Engineer: A lone phenylalanine is the only aromatic residue in the site on our target, a DUF3224 family protein from Nitrososphaerota.

The target sequence is: MLGEQIEDLKGKIIGQRVVDIEPPTIETSVSSKGSIRGIEVTEMLTFVGTPTTSEGVLHGKGGGIIMAGGSEVATFTGEGIGRFGSAGSSSWRGSVFFNTSSKGKLSFLNNLIGSFEGEFDSEGNFTHRSWEWK

The starting 69-residue minibinder is: DDEESVDVFYKKKKKEGHKKAILAYIYKENGKWYLYMIIVEKRNGDHSLSKQLKEVKSIEEALEVIKSS

Structure prediction before any mutation:
Amino acid sequence: MLGEQIEDLKGKIIGQRVVDIEPPTIETSVSSKGSIRGIEVTEMLTFVGTPTTSEGVLHGKGGGIIMAGGSEVATFTGEGIGRFGSAGSSSWRGSVFFNTSSKGKLSFLNNLIGSFEGEFDSEGNFTHRSWEWK
Amino acid sequence: DDEESVDVFYKKKKKEGHKKAILAYIYKENGKWYLYMIIVEKRNGDHSLSKQLKEVKSIEEALEVIKSS
């Protein structure tokens, strides 16, 4: 059951590099800003995407760091499935796992599990939302 | 209809010191066919990545472009 929204972020691809050819394996890094339950944050995400055995379906796995004011930090890992849209756009769905040792504003993220929806447009702009999985 | 799609998951070209793979997405939008390709290569240890979007007349033309790439 999906609960309250956790993240509402917008970002951009800041780099891509080839990790392997067989199969084509691409690492993507994304820098994002936005809010997590009203807290202003920035995020750095890196994930590795590979084609699956199903045509048109990509597997992605990665994680990153969330930062807020007052030296508040959280980490996350995630895994999902992507599908191409027009002009190199893609849509992604999956699960995210948050951890933090913060005792402040981000403390509610510790051991939190969510589901996410992400979109890359044709220019590498990224939107990302997630909801708590209760 | 404008929402047909066909994916070409993986095509490779191999010769000494050079490997190439294409991740391709073929789709129809507003009555026109398009081919989007992500082209990855390895030459003597160096990796490269390029992206192309091309309008094509049909799925068959898209497949020929991939084959010749």

Analyst: The structures and outcomes here are all computed predictions, and real binding may differ. Each candidate carries mutations in the binder and is compared with the baseline, the best design so far.

Engineer: Is Leu23 to Phe with Tyr36 to Phe an upgrade over the starting design?

Analyst: No, it's a large predicted downgrade. Leu23, on binder strand 2, rests against target Phe84, and Tyr36, on strand 3, against target Ala87 and Gly88. The candidate has no reliable pose, so its contacts cannot tell us why.

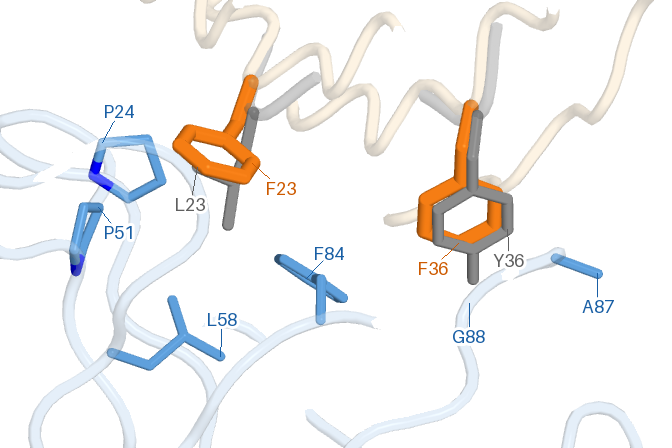
Binder Leu23 to Phe and Tyr36 to Phe, old side chains gray and new orange, with target residues including Phe84, Ala87 and Gly88 in blue. Dashes in these pictures mark polar contacts in a single prediction; the text goes by what most predictions agree on, which may be fewer bonds.

Engineer: Does Val40 to Asn with Lys42 to Arg tend to improve or spoil binding?

Analyst: It's predicted to spoil it badly. On strand 3, Val40 sits in a hydrophobic patch of target Val18, Ile21, Pro24 and Ile26, and binder Lys42 also meets that isoleucine. No dependable pose emerges. Burying a polar amide there may be costly, though neither mutation is isolated.

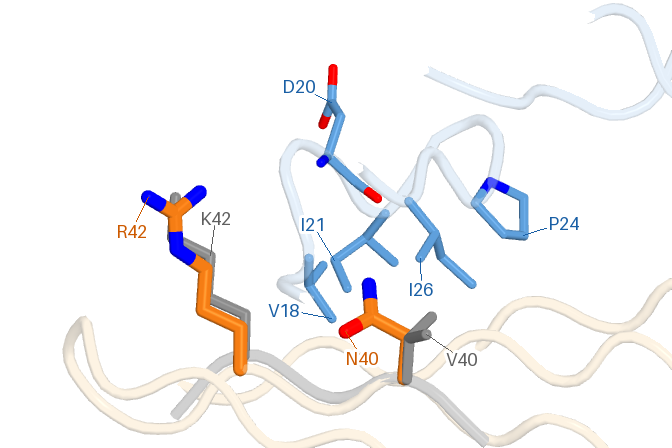
Binder Val40 to Asn and Lys42 to Arg, laid onto the earlier pose, with target Val18, Ile21, Pro24 and Ile26.

Engineer: Is Tyr25 to His favourable or unfavourable?

Analyst: Favourable in the prediction, and it becomes the baseline. Both rings, on strand 2, lie against target Phe84, but the hydrogen bond moves from that residue's backbone to target Gly85's. Binder Glu29 also gains a hydrogen bond to target Ser86. The smaller ring may fit this stretch better.

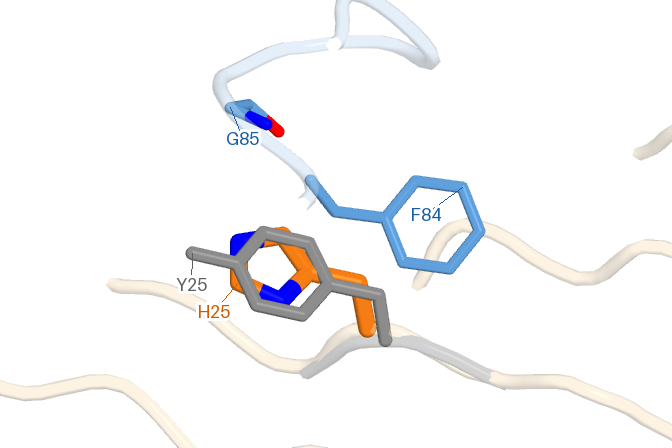
Binder Tyr25 to His, with target Phe84 and Gly85.

Engineer: Consider Tyr36 to Phe alone. Does it raise, lower or preserve binding?

Analyst: It's expected to preserve it, and the baseline stays. Either ring covers target Ala87 and Gly88, so the hydroxyl seems dispensable. That casts suspicion on Leu23 to Phe in the first candidate.

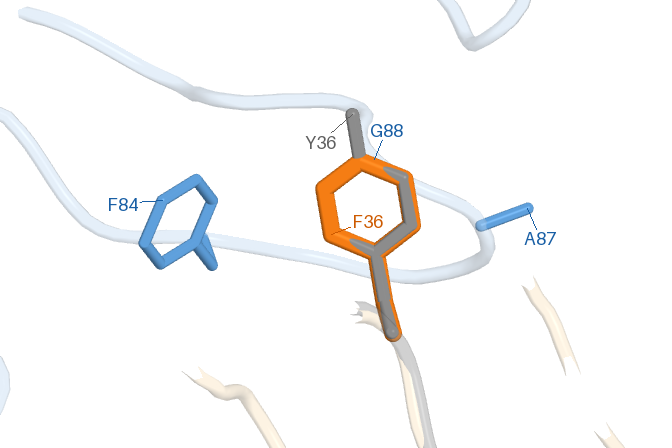
Binder Tyr36 to Phe, with target Phe84, Ala87 and Gly88.

Engineer: My colleague thinks Phe9 to Thr with Lys11 to Thr binds more poorly than the baseline. Is that true?

Analyst: No, it's predicted to bind more strongly, and both strand 1 mutations carry forward. Position 9 keeps touching target Pro24 and adds a hydrogen bond from its backbone to target Glu55, which binder Asp7 now contacts too. Position 11 largely withdraws from target Glu22. Threonine suits strands, which may help at either position.

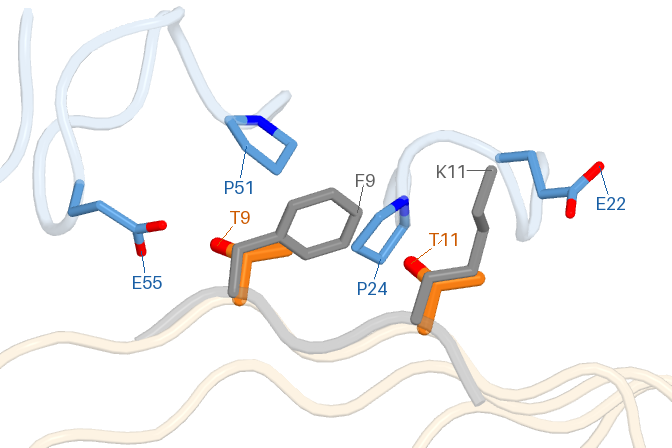
Binder Phe9 to Thr and Lys11 to Thr, with target Glu22, Pro24, Pro51 and Glu55.

Engineer: Is Val40 to Trp with Ser48 to Phe a gain or a loss?

Analyst: A heavy predicted loss. Val40 occupies the hydrophobic patch, while Ser48, on strand 4, only grazes target Val18. The candidate cannot be placed with confidence, perhaps because the large rings crowd the interface.

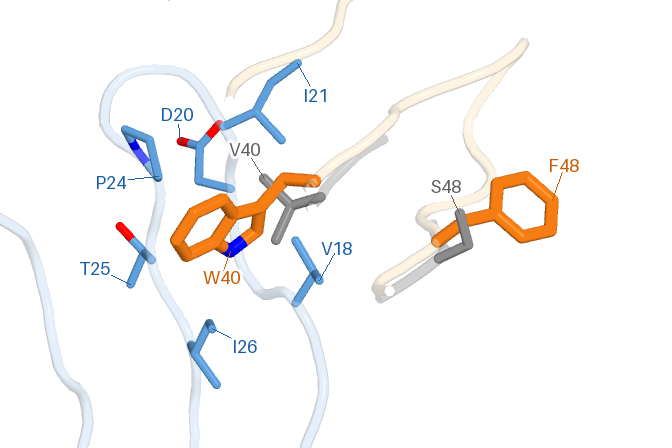
Binder Val40 to Trp and Ser48 to Phe, with target Val18, Ile21, Pro24 and Ile26.

Engineer: Is Leu49 to Ala an upgrade?

Analyst: No, it's a modelled downgrade. From strand 4, leucine reaches target Val18 and Ile26, whereas alanine just brushes Val18. Binder Val40 also loses target Ile26. Binder Ala21 picks up target Ile21, but that apparently cannot replace the lost hydrophobic packing.

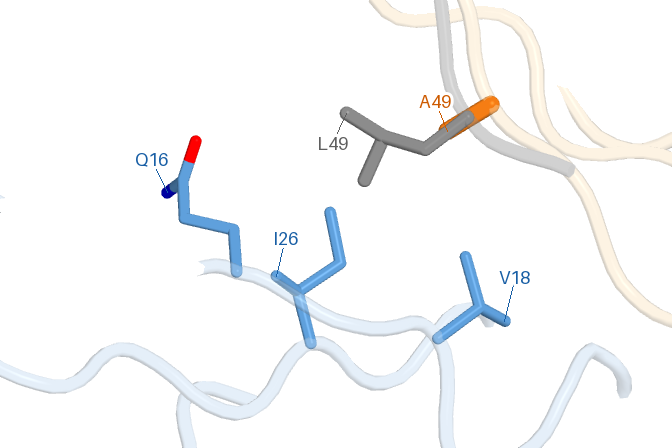
Binder Leu49 to Ala, with target Gln16, Val18 and Ile26.

Engineer: Does Thr11 to Asn with Leu23 to Tyr improve or spoil binding?

Analyst: It's expected to spoil it severely. Position 11 stays peripheral. Leu23 meets target Pro24 and Pro51 in this baseline; tyrosine adds target Ile26, Leu58 and Phe84, plus a hydrogen bond to Pro24's backbone. However, binder Thr9 and Val40 lose that proline, and binder His25 loses its hydrogen bond. The ring may win its contacts by displacing its neighbours.

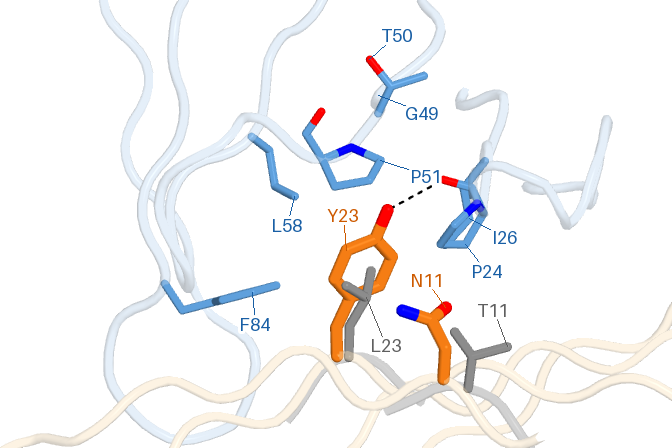
Binder Leu23 to Tyr and Thr11 to Asn, with target Pro24, Ile26, Pro51, Leu58 and Phe84.

Engineer: State whether Lys20 to Tyr with Tyr36 to Met is favourable or unfavourable.

Analyst: Strongly unfavourable, by the prediction. Local contacts don't explain it: position 20, on strand 2, still skims target Ile21, and methionine still meets target Ala87 and Gly88. Elsewhere in the binder, His25 gains packing with target Gly85, but Thr9 loses its hydrogen bond, and Lys19 and Leu49 lose packing with target Glu22 and Val18, respectively.

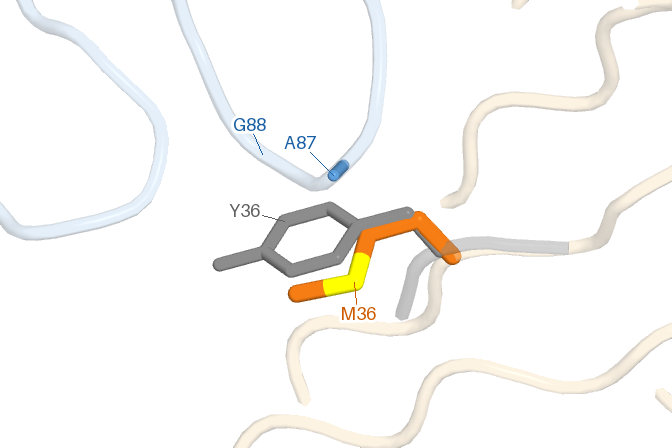
Binder Tyr36 to Met, with target Ala87 and Gly88.

Engineer: Consider Ile38 to Val with Leu49 to Thr. Does it raise, lower or preserve binding?

Analyst: It lowers predicted binding sharply. Position 38, on strand 3, goes from resting on target Phe84 to hardly reaching it, and position 49 keeps target Val18 but loses Ile26. Binder Val40 loses target Pro24 and Ile26. Despite some new contacts elsewhere, the shorter side chains probably leave the interface underfilled.

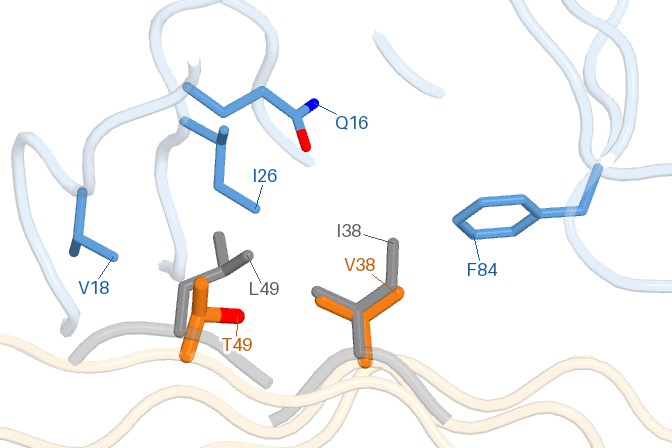
Binder Ile38 to Val and Leu49 to Thr, with target Val18, Ile26 and Phe84.

Engineer: Does Lys20 to Val with His47 to Tyr weaken binding, as my colleague suspects?

Analyst: No, modelled binding is stronger, and both join the baseline. Position 20 still only skims target Ile21. On strand 4, His47 contacts target Val18 and Ile21, and tyrosine extends that to Val19 and Asp20. Binder Ala21 gains target Ile21, while binder Thr9 and Val40 lose target Pro24 and Ile26, respectively. The broader ring may help, as may valine's preference for strands.

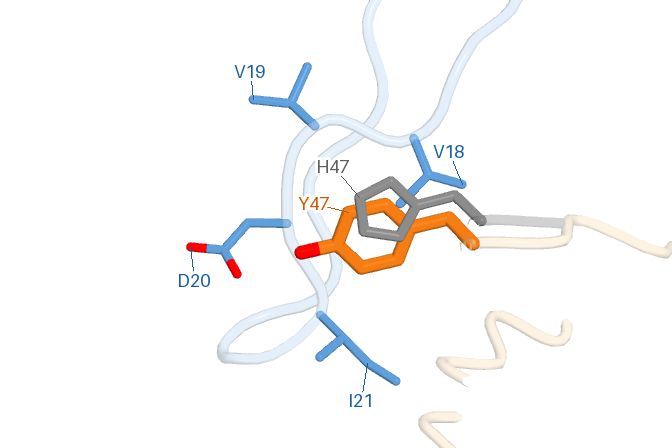
Binder His47 to Tyr, with target Val18, Val19, Asp20 and Ile21.

Engineer: Is Tyr36 to Phe with Lys54 to Ile a gain or a loss?

Analyst: Seemingly neither; the prediction is a wash, and neither is kept. The ring still lies over target Ala87 and Gly88, and position 54, on strand 4, makes no lasting target contact either way.

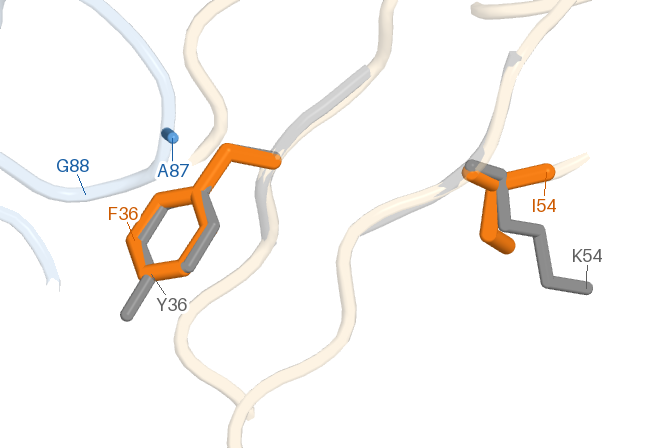
Binder Tyr36 to Phe and Lys54 to Ile, with target Ala87 and Gly88.

Engineer: Is Leu23 to Asp with Tyr47 to Phe an upgrade?

Analyst: No, it's a steep computed downgrade, with no trustworthy pose. Leu23 normally lies against target Pro24 and Pro51, and Tyr47 along target Val18 through Ile21. Placing a charge against the prolines is a plausible cause, but the lost hydroxyl could matter too.

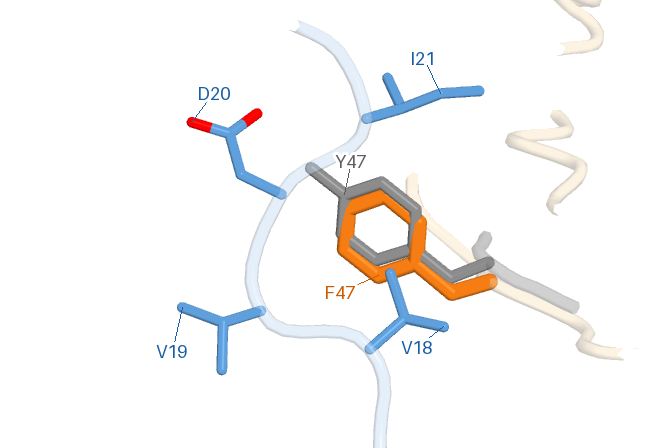
Binder Tyr47 to Phe, with target Val18, Val19, Asp20 and Ile21.

Engineer: Does Lys19 to Met with Val40 to Tyr tend to improve or spoil binding?

Analyst: It's predicted to spoil it greatly. On strand 2, Lys19 forms a salt bridge with target Glu22, which uncharged methionine can only lean against. Tyrosine meets target Val18, Ile21 and Pro24, just as valine does. The lost charge pair, the added bulk or both may be responsible.

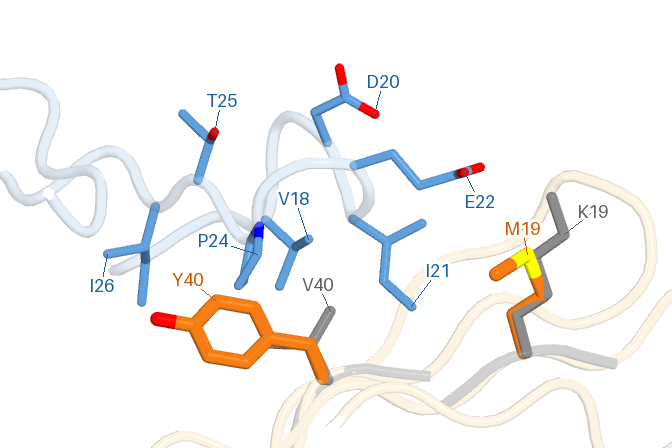
Binder Lys19 to Met and Val40 to Tyr, with target Val18, Ile21, Glu22 and Pro24.

Engineer: Is Ala21 to Phe with Tyr36 to Leu favourable or unfavourable?

Analyst: Very unfavourable, as modelled. Binder Ala21, on strand 2, tucks against target Ile21 and Pro24, and Tyr36 covers target Ala87 and Gly88. The candidate's pose is uncertain. Phenylalanine may lack room, or leucine may replace a flat ring poorly.

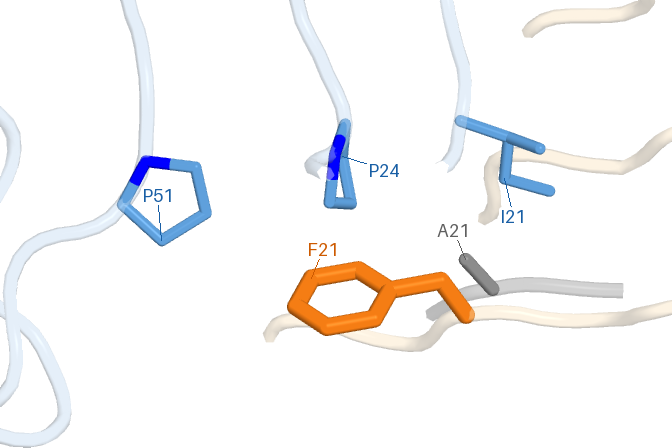
Binder Ala21 to Phe, with target Ile21, Pro24 and Pro51.

Engineer: Consider Tyr36 to Phe alone on this baseline. Does it raise, lower or preserve binding?

Analyst: It preserves predicted binding, with the same contacts to target Ala87 and Gly88. The hydroxyl again looks optional, and the baseline keeps tyrosine.

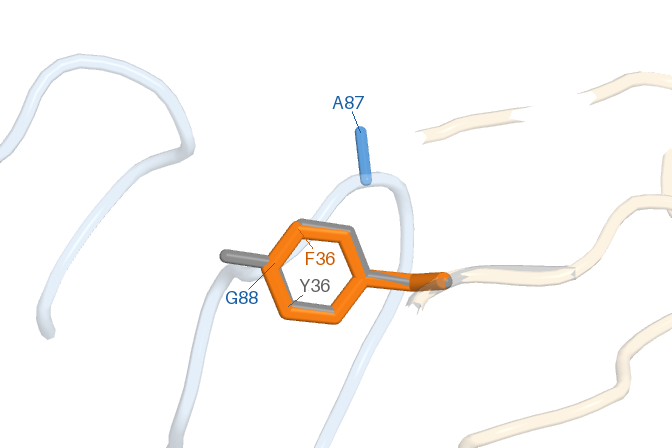
Binder Tyr36 to Phe, with target Ala87 and Gly88.

Engineer: Which design is best overall?

Analyst: The one combining Phe9 to Thr, Lys11 to Thr, Lys20 to Val, Tyr25 to His and His47 to Tyr. It's predicted to bind far better than the start, with a confidently modelled interface.

Its sequence is: DDEESVDVTYTKKKKEGHKVAILAHIYKENGKWYLYMIIVEKRNGDYSLSKQLKEVKSIEEALEVIKSS

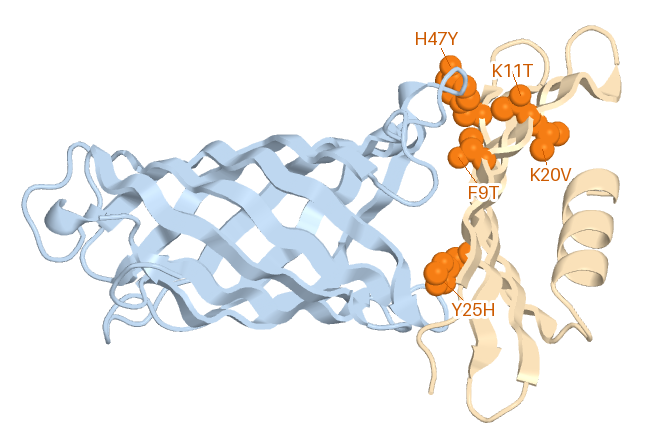
The final complex, target pale blue and binder pale orange, with side chains that differ from the start as orange spheres.

Engineer: What does this target want from a binder?

Analyst: The predictions favour a closely fitted hydrophobic centre: binder Ala21, Leu23, Ile38, Val40 and Leu49 against target Val18, Ile21, Pro24, Pro51 and Phe84. Around it, they favour histidine at 25, hydrogen bonding to target Gly85's backbone, tyrosine or phenylalanine at 36, and tyrosine at 47. Binder Lys19 supplies a positive partner for target Glu22, and strand-friendly threonines at 9 and 11 and valine at 20 appear to suit the binder.

They disfavour trimming Leu49 to alanine. The other warnings come from paired mutations, so are less certain: avoid bulky rings at binder positions 21, 23 and 40, polar or charged groups at 23 and 40, a shorter side chain at 38, and losing the ring at 36 or the charge at 19.